# Editing a minibinder against a ParB/Sulfiredoxin domain-containing protein

Our target is a ParB/Sulfiredoxin domain-containing protein from Alphaproteobacteria.

Target sequence: MTITQQKWPIVLIDPHRLRRHEEHDAAHACALHDAILAAGVWTTPIIVEWEDLIVMDGHHRLSVACAAGLSQVPCLMADYQSVRVESRRAEFVVTPNDIRQRARTGLLYPPKTTRHHIPSEWNSCCAVELAALRKITAPNCAWAHSLLPNPEDRCAV

Starting binder sequence: MEARIREAIRQYRAGEINLKEFQRYRVMFMRYFHSSDASPEERAEMRPPLREIYRLVMRGMRADMRRARRRQ

Folding the sequences together gives this model.
């Protein structure tokens, strides 16, 4: 596995918290589901807008995570200052604001409407065993506070 | 949590931690931000410094990629 060589931080998120903006292709999602289960490892994170957890790329992978009953899915956090988006369809104008509105209202674009320009290095940039993604994770992150910087430590004599 | 984010920013700007360490902190902050432990009020306080972290990280990553391309 090459996960130790990646530069981009991966965050595990409950897939039900991710917001869609576009309908997915059920046949493609089904084929992808079978492929991921056979591989037993998750390699391409879902690319999300970090503030509101809007899926930029990976609607089919999100459907797989939900169908497989995973409690977590690997996500790469981005924003629309770093990820360009355009329309694949002449009848739709697609901007980041339009995407946010679709995600908020649930009035999703038809399949294959948006194209996010995702850096190729984000593909296959992780390797997480599916078994680890099925575990019920602790909902409480309080232990992480001891691992985070504390300005009071700086002031200690 | 806001104070911890600002301390991570201070450490990075001061050169006390590198981009790799800064990103590790960012991951932990993001996990907390989206967890059930963070109240709506705490999330609101965290947003401005988290936006600053993201800008700093992207700036640093673009600089690293430029250096790597020159070596290639």
């Amino acid at each position: 596995m090459t996960i130790t060589q990646q530069k981009w931080p991966i965050v595990l998120i409950d897939p039900h918290r991710l917001r869609r903006h576009e309908e997915h292709d059920a046949a493609h999602a089904c084929a992808l589901h079978d492929a991921i289960l056979a591989a037993g490892v998750w390699t391409t994170p879902i690319i999300v807008e970090w503030e509101d957890l809007i899926v930029m790329d990976g609607h089919h992978r999100l459907s797989v995570a939900c169908a497989a009953g995973l409690s977590q899915v690997p996500c790469l956090m981005a924003d629309y200052q770093s990820v360009r988006v355009e329309s694949r369809r002449a009848e739709f104008v697609v901007t980041p604001n339009d995407i946010r509105q679709r995600a908020r209202t649930g009035l999703l674009y038809p399949p294959k409407t948006t194209r996010h320009h995702i850096p190729s290095e984000w593909n296959s940039c992780c390797a997480v065993e599916l078994a680890a993604l099925r575990k019920i994770t602790a909902p409480n992150c309080a232990w992480a506070h001891s691992l985070l910087p504390n300005p009071e430590d700086r002031c200690a004599v | 949590m806001e104070a911890r984010i600002r301390e991570a920013i201070r450490q990075y700007r001061a050169g006390e931690i590198n981009l790799k360490e800064f990103q590790r902190y960012r991951v932990m902050f993001m996990r907390y931000f989206h967890s059930s432990d963070a109240s709506p009020e705490e999330r609101a306080e965290m947003r401005p410094p988290l936006r600053e972290i993201y800008r700093l990280v992207m700036r640093g990553m673009r600089a690293d990629m430029r250096r790597a391309r020159r070596r290639q």

Every structure here is computed, and every outcome comes from comparing predicted interfaces, with nothing measured.

## Trial 1: E7K

The predicted change in binding for E7K is essentially none. In the binder's first helix, E7 forms a salt bridge with target R154. Lysine gives that up but hydrogen bonds to the backbone of target N150 and D153, perhaps an even trade. The starting design remains our baseline, the best so far.

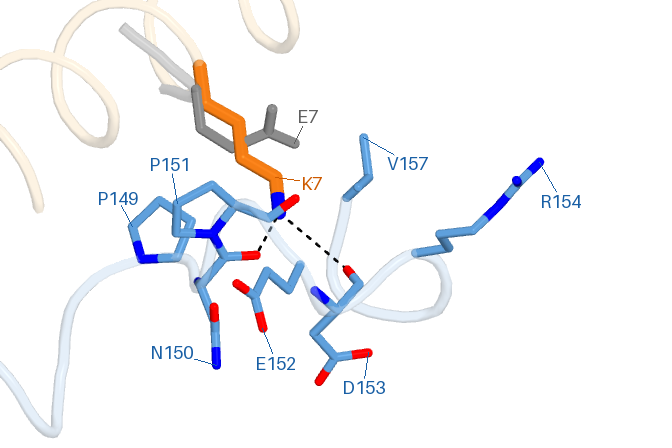
Here is E7K near target N150, D153 and R154, with the old side chain gray, the new one orange and target residues blue. Each close-up shows one of several predicted models, with close polar atoms joined by dashes; the discussion ignores those that don't recur across predictions.

## Trial 2: A8V

With A8V, the modelled complex seems about as tightly bound. This first-helix alanine only grazes target P149, whereas the larger valine rests against it. Binder Q11 also reaches that proline while binder R4 leaves it, and we keep the baseline.

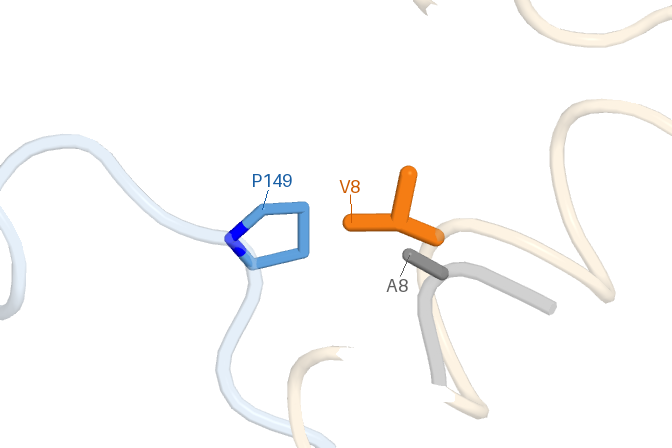
A8V is shown beside target P149.

## Trial 3: R4E

Put simply, R4E is predicted to leave the binder sticking much as before. From the first helix, R4 hydrogen bonds to the backbone of target H145, L148 and P149. Glutamate cannot donate those bonds and instead lies against target L147 in a shifted pose, which may compensate. R4 stays.

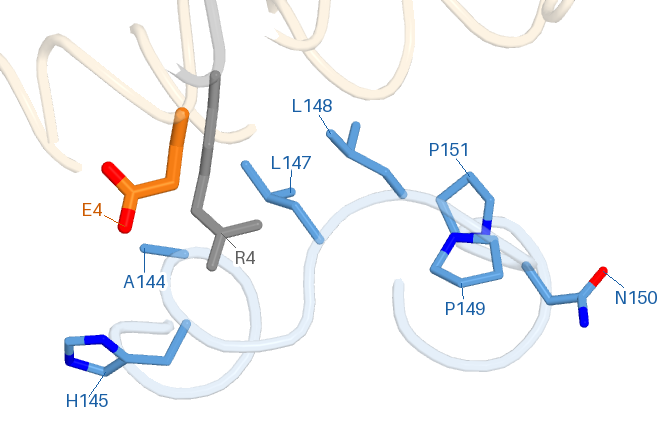
R4E appears with target H145, L147, L148 and P149.

## Trial 4: Q23K

For Q23K, the prediction is a large increase in binding. The second-helix glutamine sits against target P9, while lysine only brushes target K7, which hardly explains the gain. The benefit may lie elsewhere: binder R26, M30 and Y54 now meet target P9, M77 and W50, respectively. Q23K joins the baseline.

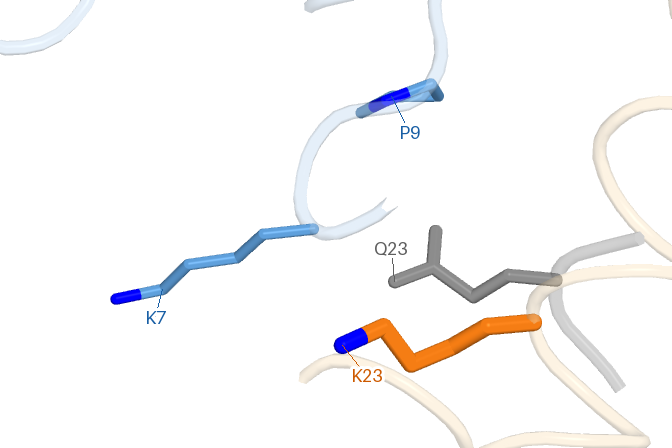
We see Q23K with target K7 and P9.

## Trial 5: M1Y

With M1Y, the predicted complex seems more loosely bound. At the binder's N-terminus, flexible methionine nestles against target L148, which tyrosine scarcely reaches. Binder Y25, Y32 and F33 also lose contacts, so the rigid ring may disturb the wider fit. We keep M1.

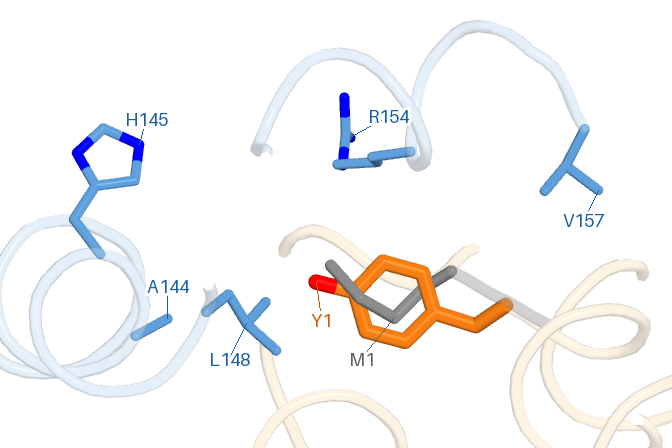
M1Y is drawn near target A144, H145 and L148.

## Trial 6: R47Y

In short, R47Y is expected to make the binder stick far less tightly. In the third helix, R47 forms salt bridges with target E51 and D52. Tyrosine removes the positive charge, a plausible cause, but the variant cannot be placed reliably, so its contacts are unknown. The baseline stands.

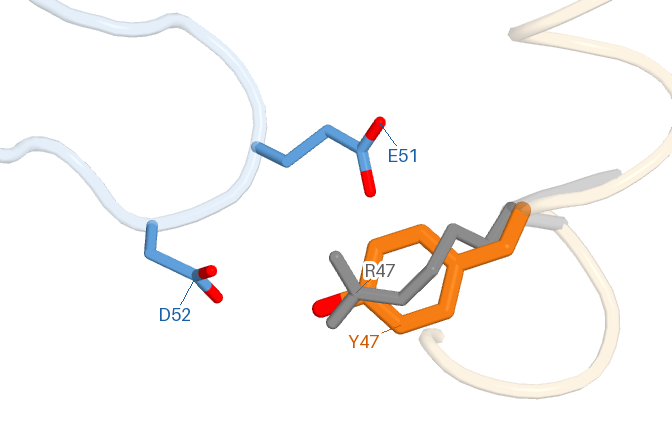
R47Y is laid onto the earlier design's pose, beside target E51 and D52.

## Trial 7: Y54H

The computed effect of Y54H is an increase in binding. At this third-helix position, both rings lie against target W50 and D79 and hydrogen bond to D79. The smaller histidine may fit better beside that acid, though such similar contacts leave the reason open. We carry Y54H forward with Q23K.

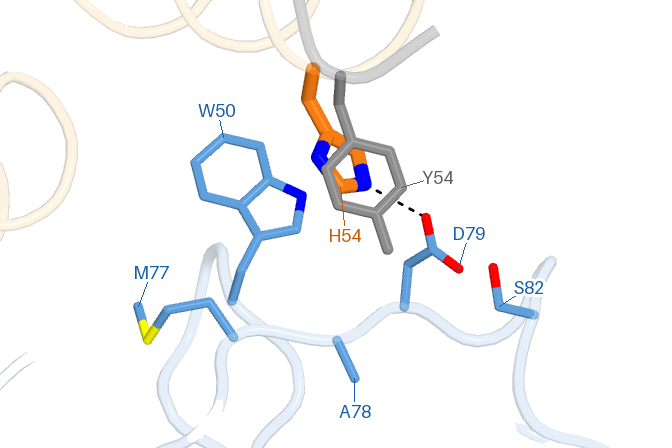
Y54H appears among target W50, M77, A78, D79 and S82.

## Trial 8: R47E

With R47E, the modelled complex seems far more loosely bound. Arginine's salt bridges to target E51 and D52 disappear, and glutamate puts a negative charge close to E51. Attraction has probably turned into repulsion, and we keep R47.

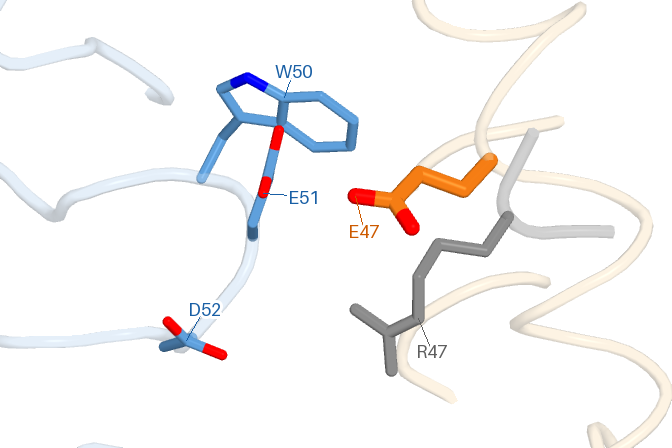
Here is R47E with target W50, E51 and D52.

## Trial 9: E7Q

Put simply, E7Q leaves the predicted grip about the same. Neutral glutamine drops the salt bridge to target R154 and leans on target N150. As with lysine earlier, the bridge appears dispensable. The baseline is unchanged.

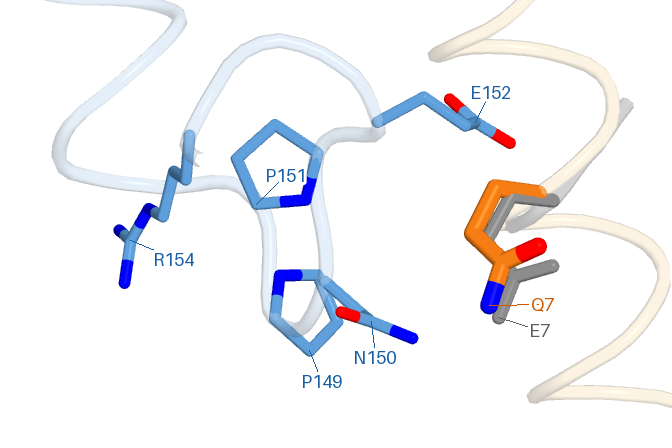
E7Q is shown near target N150, P151 and R154.

## Trial 10: R31Q

For R31Q, the predicted change in binding is negligible. Arginine and glutamine both touch target V11 from the second helix. That suggests the contact uses the side chain's carbon stem and needs no charge in this pose. We retain R31.

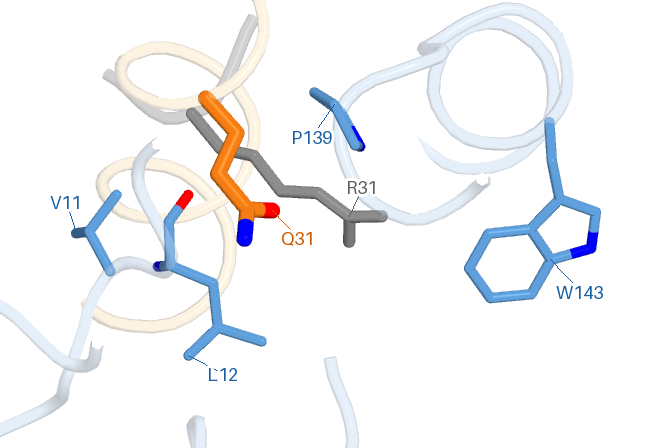
We see R31Q with target V11, L12, P139 and W143.

## Trial 11: R47N

With R47N, the computed complex seems much more loosely bound. Asparagine still touches target E51 and hydrogen bonds to it, but the salt bridges to target E51 and D52 are gone. Aromatic, acidic and neutral polar replacements all fare poorly, pointing to a need for arginine's charge, and perhaps its reach. R47 stays.

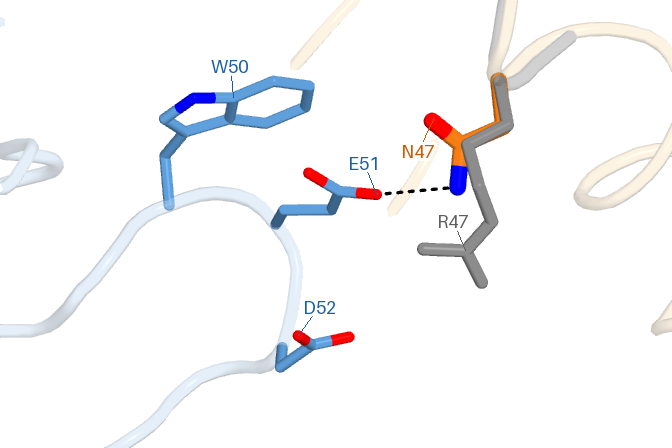
R47N is drawn beside target W50, E51 and D52.

## Trial 12: R10Q

In short, the binder with R10Q is expected to stick much as before. First-helix R10 sits near the similarly charged target R154, while glutamine makes no lasting target contact. Any relief from repulsion may be offset by binder E7 losing its salt bridge to that same arginine. We keep the baseline.

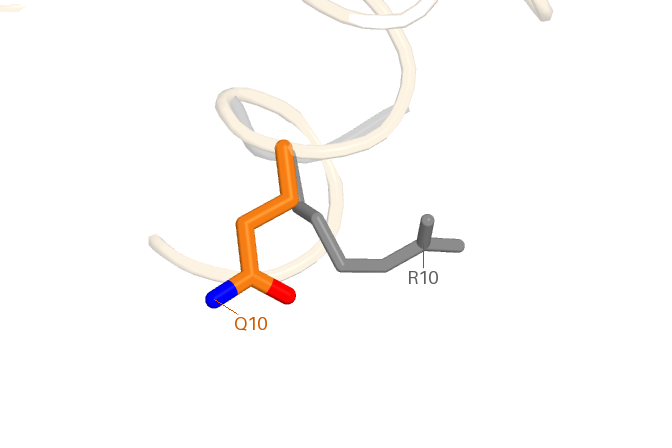
R10Q is shown with the old binder laid onto the new pose and no target residue near enough to draw.

## Trial 13: H34Y

For H34Y, the prediction is a decrease in binding. In the second helix, tyrosine preserves histidine's contacts with target I13 and L53 and its hydrogen bonds with target R17 and W50, and adds target M77. However, binder R31 loses target V11 and binder S35 loses target P139, so the larger ring may unsettle its neighbours. H34 stays.

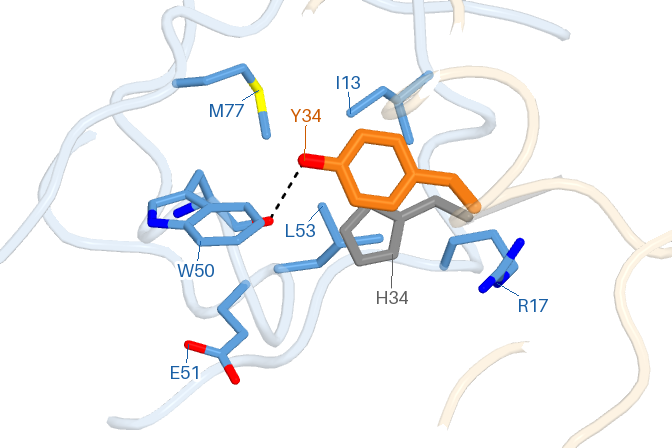
H34Y appears among target I13, R17, W50, L53 and M77.

## Trial 14: A8M

With A8M, the modelled complex seems about as tightly bound. Neither alanine nor methionine holds a steady target contact here, although the pose shifts. Together with the valine result, this suggests that extra hydrophobic bulk offers little at this position. The baseline stands.

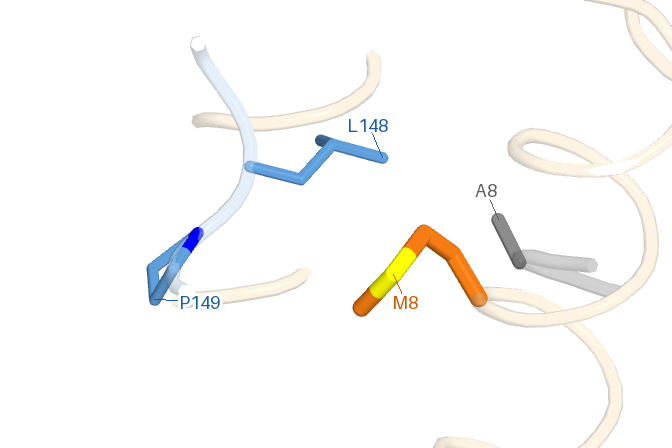
Here is A8M with target L148 and P149.

## Trial 15: Y25V

Put simply, Y25V is predicted to leave the binder holding on as before. The second-helix tyrosine rests on target L147; valine meets target W143 instead as the pose moves. One hydrophobic contact may substitute for another, and we keep Y25.

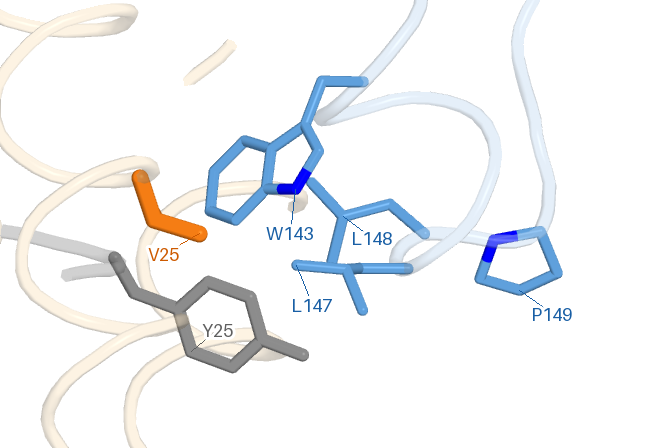
Y25V is shown near target W143, L147 and L148.

## Trial 16: R26Y

The computed effect of R26Y is an increase in binding. Both side chains contact target P9 from the second helix, but an aromatic face may suit the proline ring better. The pose also shifts, bringing binder L19 against target Q6 and letting binder K23 hydrogen bond to it, so the benefit may be spread out. R26Y joins the baseline.

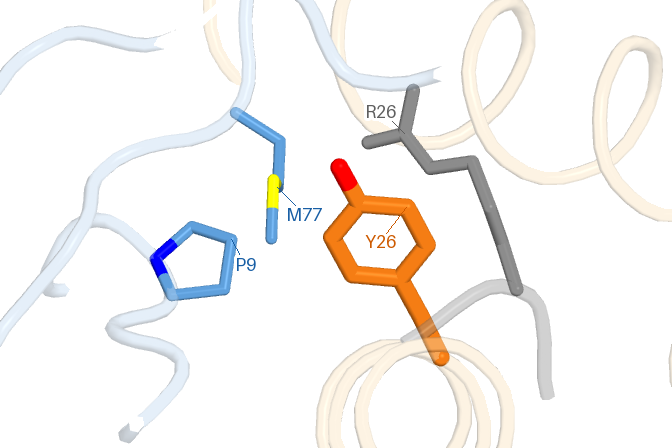
We see R26Y beside target P9 and M77.

## Trial 17: D64E

With D64E, the predicted complex seems just about as tightly bound. In the third helix, aspartate touches target Q6 and hydrogen bonds to its backbone. The longer glutamate keeps the touch without the bond, suggesting that this bond contributes little. We retain D64.

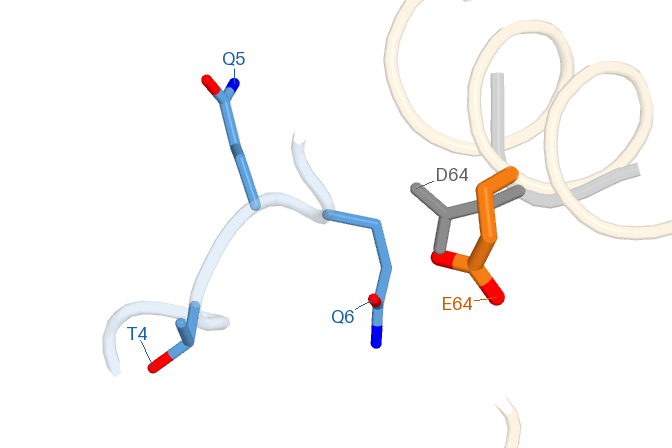
D64E is drawn with target T4, Q5 and Q6.

## Trial 18: A3L

In short, A3L makes no real difference to how tightly the binder is expected to stick. Early in the first helix, alanine skims target P151, and leucine only skims target L148, apparently burying little of its added surface. The baseline is unchanged.

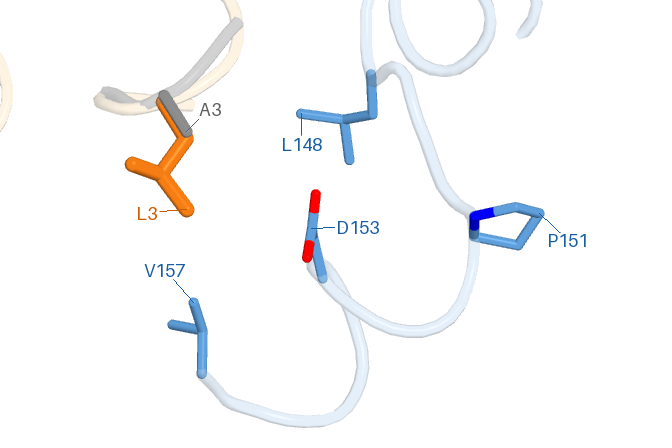
A3L appears near target L148 and P151.

## The design with Q23K, R26Y and Y54H

The best design overall carries Q23K, R26Y and Y54H. It is predicted to bind far better than the start, and its interface is modelled with confidence.

Final binder sequence: MEARIREAIRQYRAGEINLKEFKRYYVMFMRYFHSSDASPEERAEMRPPLREIHRLVMRGMRADMRRARRRQ

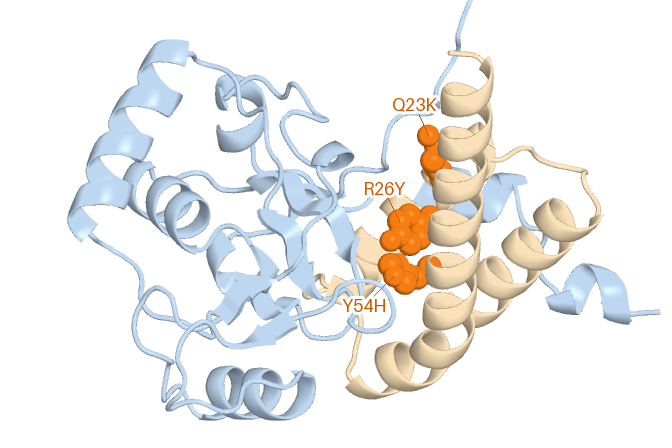
The whole complex shows the target in pale blue and the binder in pale orange, with Q23K, R26Y and Y54H as orange spheres.

So what does this target want? The predictions favor an interface carried mainly by the binder's second and third helices. Their clearest preference is a long, positive side chain at binder position 47, with arginine facing target E51. Around target W50, they favor histidine over tyrosine at binder positions 34 and 54, alongside hydrophobic contacts from binder M30 and L50, which are not varied here.

Along the target loop from Q6 to P9, they favor lysine at binder position 23 and tyrosine at 26. In the final pose both rest against target P9, and the lysine hydrogen bonds to target Q6 and the backbone of target K7.

The binder's first helix tolerates every change of charge or size tried, with no clear predicted gain. What the predictions advise against is tyrosine in place of binder M1 or H34 and, above all, giving up the positive charge of binder R47.